# Fitting a nanobody to a fungal Tudor domain

The surface this nanobody covers is a patch of beta strands and neighbouring loops, where small nonpolar residues lie among acidic side chains and lysines. It belongs to the hypervirulence associated protein TUDOR domain-containing protein from Polyporaceae.

The target sequence: MADKLHEGQDVSWRWGAGNAEGKIAEIIEEGKAEVTSKKGNTVTRNGRGKDDPAVIIARKGNDVVKLAHELNEVKDAE

The starting nanobody (VHH): QVQLVESGGGLVQAEGSLRLSCLVSGDIFDVLYMGWYRQAPGKQREFVARINSAGIPFYADSVRGRFTISKDNSKKTLYLQMGSLQPEDTAVYYCRLLSSGVYWGQGTQVTVSS

Predicted complex (target, then binder):
């Protein structure tokens, strides 16, 4: 999963009773990934290497930070 | 057909200032993220600053306090005000936009002489 992630990719993750979606903005293998909400709250995650980077996900609402293992690819319908 | 065109680069003496502009053209919907990156010769491209859809800026530690990112939605333009420039800031500066896809400009050269 982590080695196939790319910027601009659609991903999903568990949120409440369902899933949320967004686009990958940055992939940070080592070091701190940080986002700030509209309310001014900061969320930080540290990347855990190439196998589980920290991923900044952009949304029209708040941005989100997740580790790569928490993400699913958004599958194409055919 | 989204295009990003950077301008405002050039040669400047140390401690000087420059203002970079990034004009966005084409059919752009739902801009999620805009930012500036730079690449010095022989180095990997590095993050400089970003501004998200809510207008919240974030800066790399190396430029915090010296650079200011802003945008003007009516002019479709992203700005980077660079102050207290040092030779280490010498690089090609790129504008980046995330919306339906990832878009990059062609870059503008900034050279800071000692």
């Amino acid at each position: 999963m982590a080695d196939k992630l790319h910027e601009g990719q659609d991903v999903s993750w568990r949120w409440g009773a369902g899933n949320a979606e967004g686009k990958i903005a940055e992939i940070i293998e080592e070091g701190k990934a940080e986002v700030t909400s509209k309310k001014g709250n900061t969320v930080t995650r540290n990347g855990r290497g190439k196998d589980d980077p920290a991923v900044i996900i952009a949304r029209k609402g708040n941005d989100v930070v997740k580790l790569a293992h928490e993400l699913n690819e958004v599958k194409d319908a055919e | 057909q989204v295009q990003l065109v950077e301008s405002g680069g050039g040669l400047v003496q140390a401690e000087g200032s420059l203002r970079l502009s990034c004009l966005v053209s084409g059919d752009i919907f739902d801009v999620l993220y805009m930012g500036w990156y730079r690449q010095a010769p022989g180095k990997q491209r590095e993050f400089v600053a970003r501004i998200n859809s809510a207008g919240i800026p974030f800066y790399a530690d190396s430029v915090r306090g010296r650079f200011t990112i802003s945008k003007d939605n009516s002019k479709k333009t992203l700005y980077l005000q660079m102050g207290s420039l040092q030779p280490e800031d010498t690089a090609v500066y790129y504008c980046r936009l995330l919306s339906s896809g990832v878009y990059w400009g062609q870059g503008t050269q900034v050279t800071v002489s000692s």

All structures and binding outcomes here are predictions, with no affinity measurements behind them. Residues are numbered sequentially along each chain, without an antibody numbering scheme. Each step mutates the reference, the best design so far, and is compared with it.

## 1. L98F/S100R

Does L98F/S100R, in CDR3, improve or worsen predicted binding? It worsens it, so the starting design remains the reference.

Binder L98 originally rests on target A25, while S100 grazes target K23. The mutant has no reliable pose. Extra bulk or a positive charge near the lysine could be responsible, but the two mutations cannot be separated.

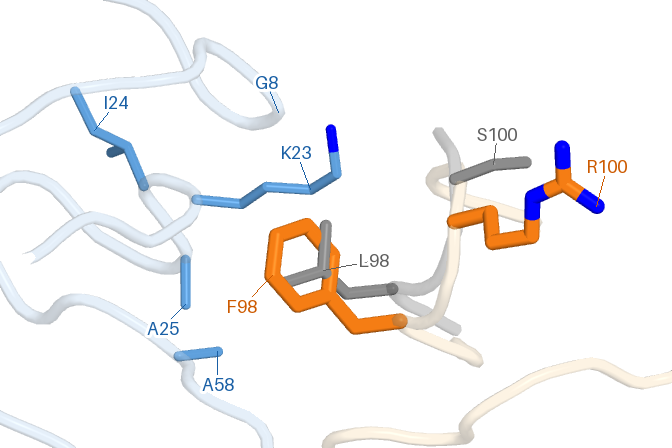
L98F/S100R near target K23, I24 and A25, with old side chains gray, new ones orange and target residues blue. Each close-up shows one of several predicted models, with close polar atoms joined by dashes; the discussion ignores those that don't recur across predictions.

## 2. A54L

In which direction does A54L, in CDR2, push predicted binding? Upward, and this design becomes the reference.

The alanine touches only target K38. Leucine also reaches target G61 and N62, and binder S53 gains a hydrogen bond to the backbone of target R59. The longer nonpolar side chain probably fills space between the target's loops.

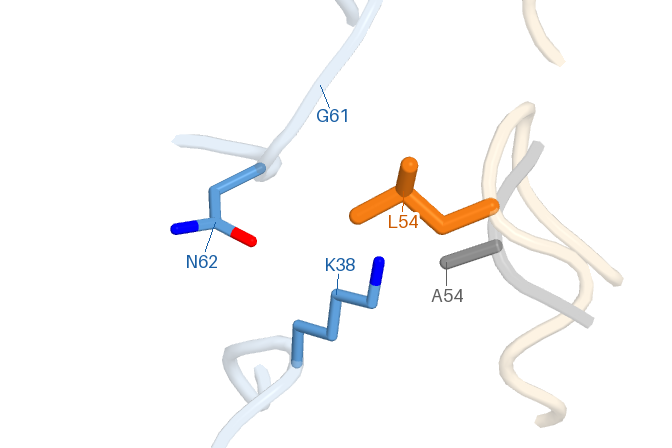
A54L with target K38, G61 and N62.

## 3. D30Y

Is it true that D30Y, in CDR1, leaves predicted binding unaffected? Yes, essentially, and the reference stays.

The aspartate forms a salt bridge with target K60, whereas tyrosine only brushes target K23. The bridge seems dispensable, perhaps because water competes for both charges.

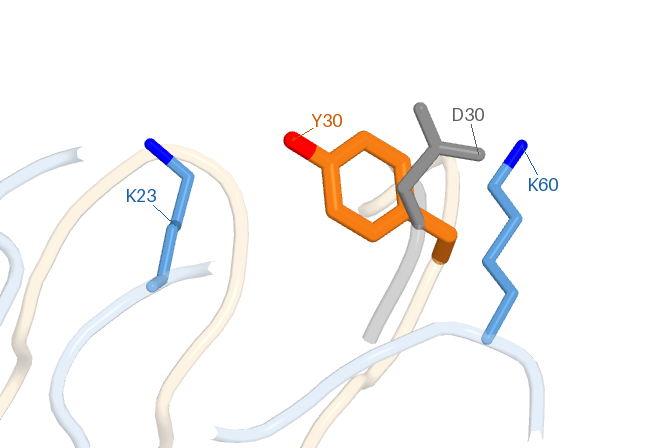
D30Y with target K23 and K60.

## 4. F58R/V102N

True or false: F58R/V102N, spanning CDR2 and CDR3, is predicted to bind less tightly than the reference. False; binding is roughly equal, and neither mutation is kept.

Binder F58 lies against target E34. Arginine instead bonds to that residue's backbone, touches target I56 and forms a salt bridge with target E26. However, N102 largely gives up valine's contact with target E7, and binder Y37 and R50 lose hydrogen bonds. Gains and losses may cancel.

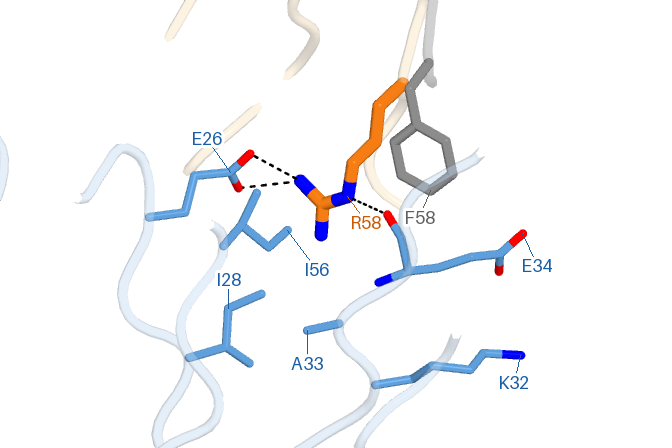
F58R with target E26, E34 and I56.

## 5. L98H/S100N

Would L98H/S100N, in CDR3, be expected to mature affinity? No, it erodes predicted affinity severely and is dropped.

In the reference, binder L98 covers target K23 and A25, with S100 just reaching K23. The mutant yields no trustworthy pose. As in step 1, a ring replaces leucine where a flexible aliphatic chain may fit better, though S100 changes both times too.

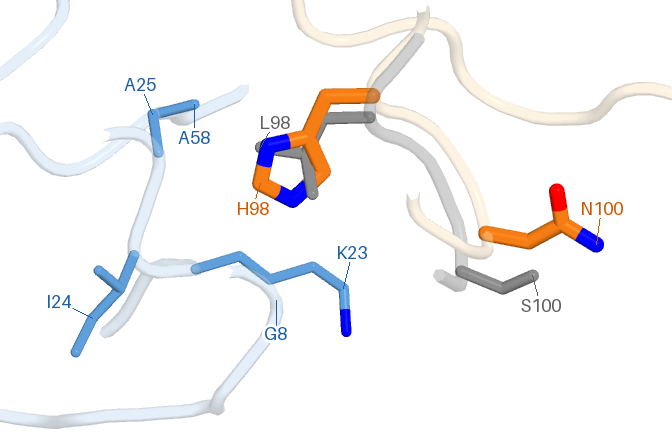
L98H/S100N near target K23, I24 and A25.

## 6. N52H/V102Y

Does N52H/V102Y, in CDR2 and CDR3, improve or worsen predicted binding? It worsens it greatly, and the reference stands.

Binder N52 normally hydrogen-bonds to target D63, and V102 sits against target E7. Either larger side chain might crowd its site, but without a dependable pose the cause stays open.

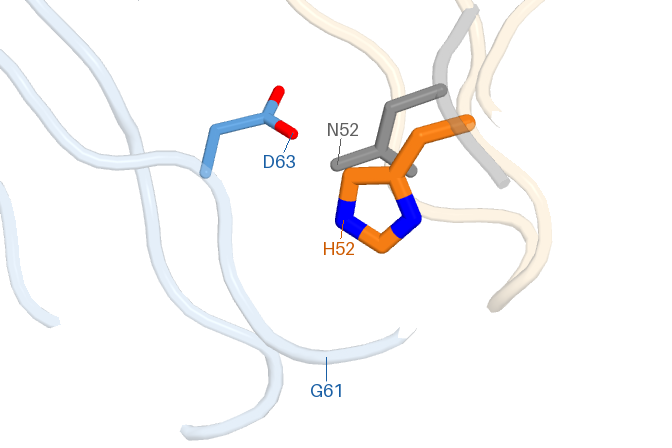
N52H with target G61 and D63.

## 7. L54H

Which way does L54H, in CDR2, move predicted binding? Downward, so leucine stays.

Histidine keeps the contact with target K38 but trades leucine's fit against G61 and N62 for hydrogen bonds to the K60 and G61 backbone. Binder S53 loses its bond to target R59, and binder Y33 shifts its bond from target E26 to D63. Nonpolar filling appears more valuable here than new polar contacts.

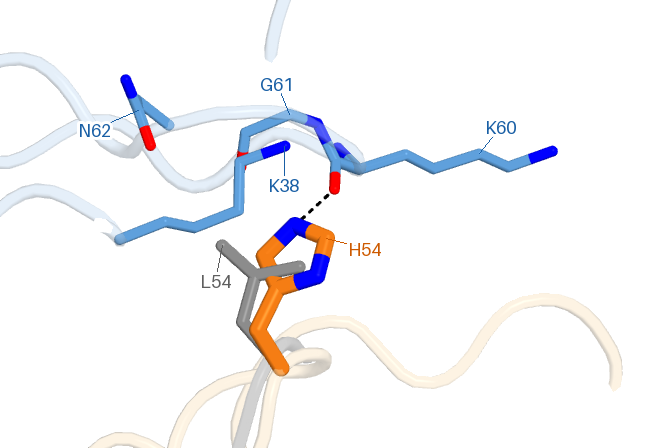
L54H with target K38, K60, G61 and N62.

## 8. F58L/R96S

Would F58L/R96S, in CDR2 and CDR3, leave predicted binding unaffected? No, it drops, and the pair is discarded.

Leucine still meets target E34, as phenylalanine does. Serine, however, loses arginine's salt bridge to target E7 and its hydrogen bond to the target A25 backbone. That makes R96S the likelier cause, although it is not tested alone.

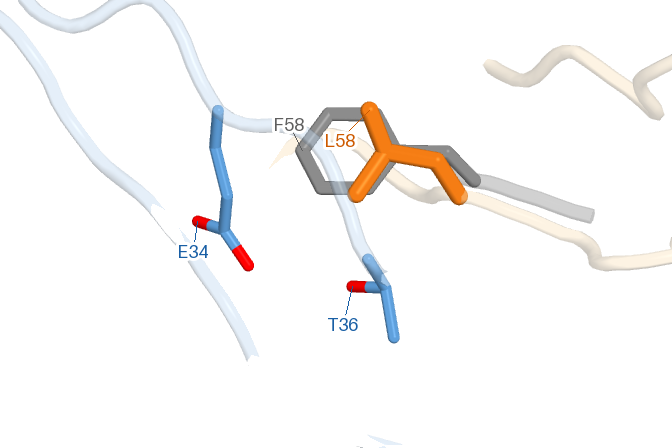
F58L with target E34 and T36.

## 9. R50N

True or false: R50N, in CDR2, is predicted to bind less tightly than the reference. True, so R50 stays.

Arginine reaches the backbone of target E34, while the shorter asparagine only skims target E26. Binder D30 and L32 also lose packing against the target's K60 loop. A long side chain here may help seat the whole nanobody.

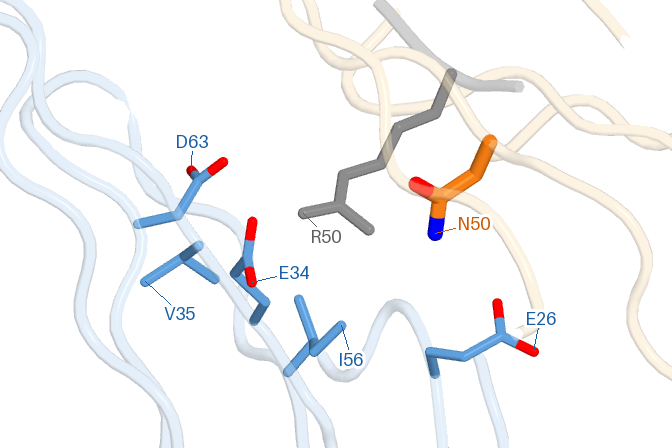
R50N with target E26, E34 and I56.

## 10. R50W/S53W

Would R50W/S53W, in CDR2, count as affinity maturation? No, predicted affinity stays flat, and the reference is unchanged.

Binder R50 and S53 give up their hydrogen bonds to the backbone of target E34, R59 and G61. In exchange, W50 lies on target E26 and I56, and W53 on target K60. The broad rings plausibly make up for the lost bonds.

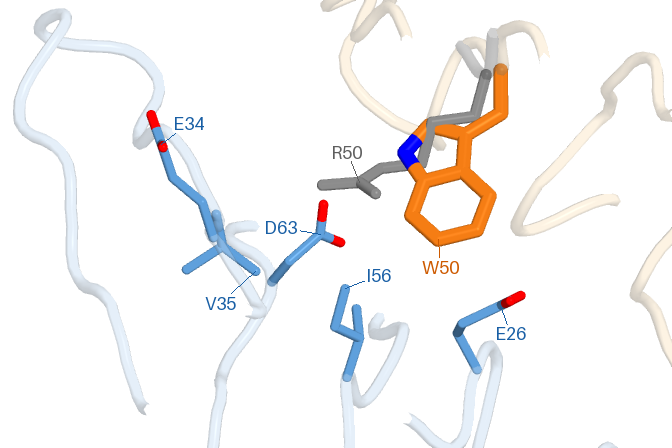
R50W with target E26, E34 and I56.

## 11. S53G/L54G

Does S53G/L54G, in CDR2, help or hurt predicted binding? It hurts, and is not kept.

Serine's bonds to the target R59 and G61 backbone vanish, along with leucine's contacts with target K38, G61 and N62. Neither glycine holds the target steadily, and the pair may also loosen CDR2.

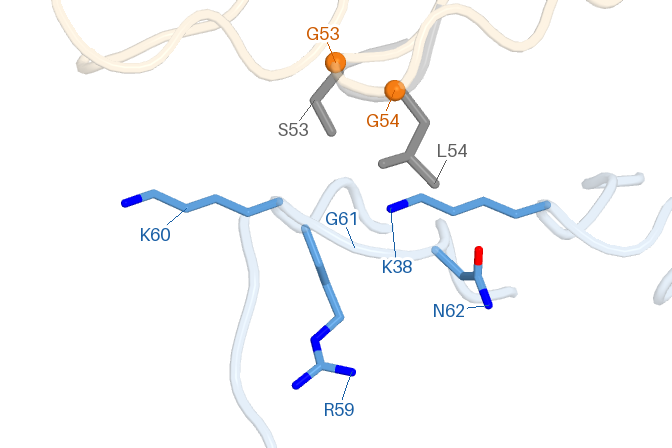
S53G/L54G with target K38, R59, G61 and N62.

## 12. Y33R/I56V

In which direction does Y33R/I56V, in CDR1 and CDR2, push predicted binding? Upward, and both mutations enter the reference.

Binder Y33 contacts target A25 and A58 and hydrogen-bonds to target E26. Arginine keeps A25, leaves A58 and forms a salt bridge with E26. Binder V56 touches target K38 just as isoleucine does. Charge pairing is a plausible explanation, but neither mutation is isolated.

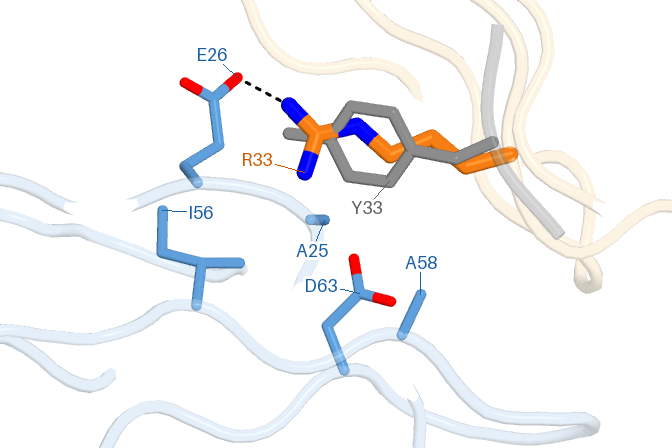
Y33R with target A25, E26 and A58.

## 13. S99A

Is it true that S99A, in CDR3, leaves predicted binding unaffected? Yes, essentially, so the reference keeps serine.

Both residues make only glancing contact with target K23, suggesting that the hydroxyl contributes little.

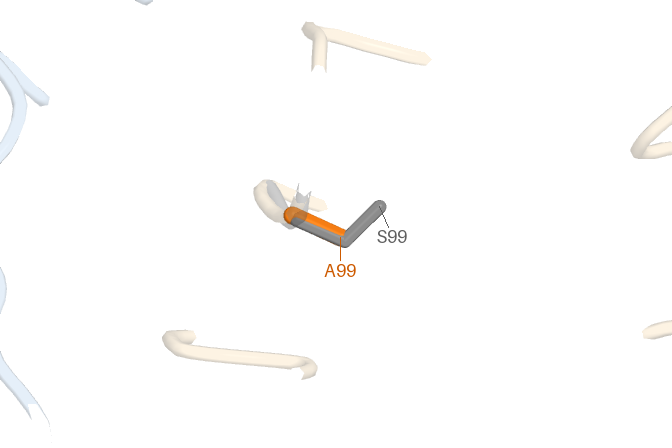
S99A, with no target residue close enough to be drawn.

## 14. S53T/V102I

True or false: S53T/V102I, in CDR2 and CDR3, is predicted to bind less tightly than the reference. True, by a wide margin, and it is set aside.

Threonine keeps serine's bond to the target G61 backbone but loses the one to R59. Isoleucine retains valine's contact with target E7 and adds G8. These modest changes do not readily explain so large a drop.

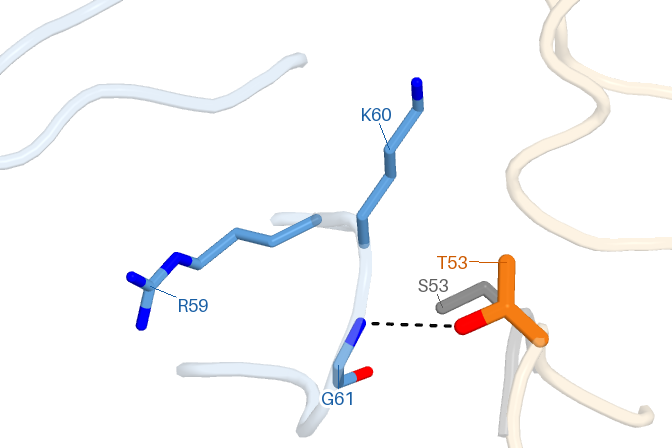
S53T with target R59, K60 and G61.

## 15. V102L

Would V102L, in CDR3, be expected to mature affinity? No, predicted affinity falls sharply, and valine stays.

Leucine loses valine's contact with target E7, and the salt bridge between binder D30 and target K60 breaks. Steps 3 and 4 tolerate similar losses, so contacts alone are a poor explanation. Size may matter: tyrosine, isoleucine and leucine here all appear in much poorer designs, while the compact asparagine does not.

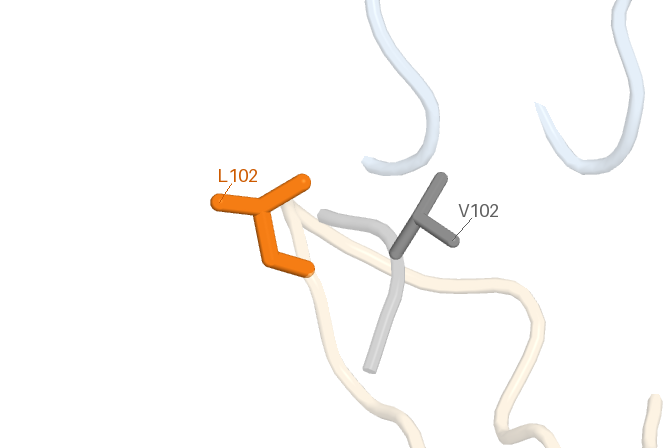
V102L, with the old binder laid onto the new pose and no target residue close enough to be drawn.

## 16. R50G/F58W

Does R50G/F58W, in CDR2, improve or worsen predicted binding? It worsens it, leaving the reference in place.

Tryptophan preserves phenylalanine's contact with target E34, but glycine cannot replace arginine's bond to the E34 backbone. This fits the need for a large residue at binder position 50 suggested by steps 9 and 10, though F58W may contribute.

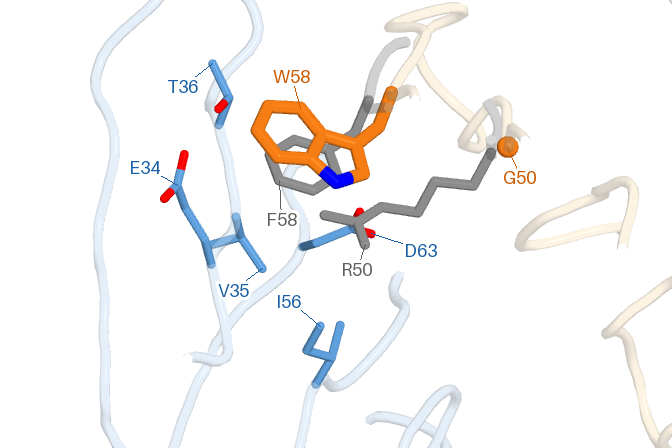
R50G/F58W with target E34, T36 and I56.

## 17. R33M/S99A

Where does R33M/S99A, in CDR1 and CDR3, take predicted binding? Upward, and both mutations join the reference.

Methionine gives up arginine's salt bridge with target E26 and lies across target A25 and A58. Binder A99, like serine, only grazes target K23. Since S99A alone is neutral in step 13, R33M probably supplies the gain, with its flexible nonpolar chain suiting the alanines.

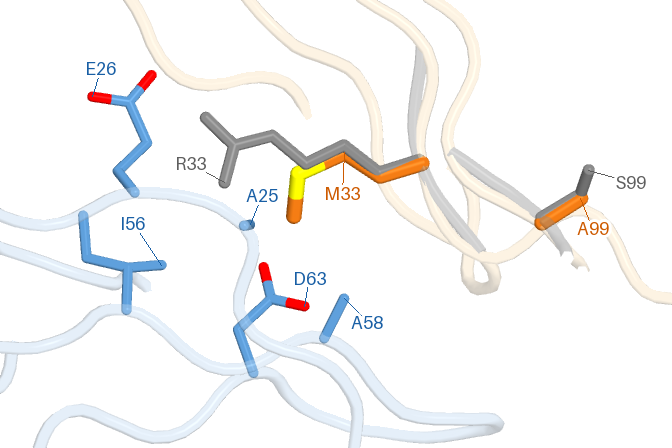
R33M/S99A, with target A25, E26 and A58.

## 18. M33K/F58Y

Would M33K/F58Y, in CDR1 and CDR2, leave predicted binding unaffected? No, it drops steeply, and neither mutation is kept.

Lysine keeps methionine's contact with target A25 but leaves A58 and forms a salt bridge with target D63. Tyrosine adds a hydrogen bond to the existing contact with target E34, while binder Y37 loses packing against target E26. The new polar contacts may not repay the cost of shedding water, though the blame cannot be divided.

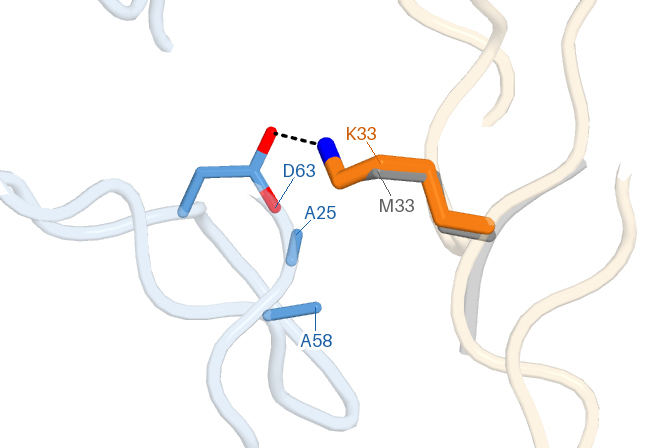
M33K with target A25, A58 and D63.

## What this target wants

The best design comes from step 17 and carries Y33M/A54L/I56V/S99A relative to the start. Its predicted binding is far better than the starting design's, with moderate confidence in the modelled interface.

Its sequence: QVQLVESGGGLVQAEGSLRLSCLVSGDIFDVLMMGWYRQAPGKQREFVARINSLGVPFYADSVRGRFTISKDNSKKTLYLQMGSLQPEDTAVYYCRLLASGVYWGQGTQVTVSS

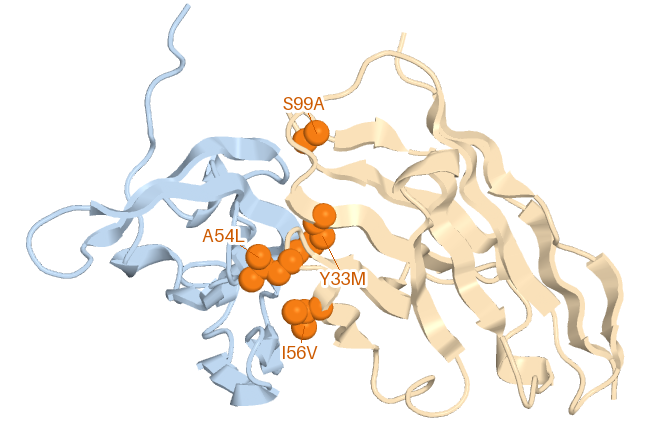
The final complex, with the target pale blue, the binder pale orange and side chains that differ from the start as orange spheres.

The predictions favor flexible nonpolar side chains at binder positions 33 and 54: methionine over target A25 and A58, and leucine against target K38, G61 and N62. Binder L32 and L98 extend this packing to target K23, while V56 meets target K38 and F58 meets target E34.

Around these, the models favor keeping binder R96 paired with target E7, framework Y37 bonded to target E26, N52 to target D63 and S53 to the target's loop backbone, although none is tested alone. Position 50 appears to need a large side chain, and position 102 a compact one such as valine. Positions 30 and 99 look more forgiving.

The predictions argue against enlarging 102, shrinking 50, stripping 53 and 54 to glycine, or replacing L98 and S100 together with larger or more polar residues. They also caution against trading nonpolar fit for extra hydrogen bonds or salt bridges, even on a surface this charged.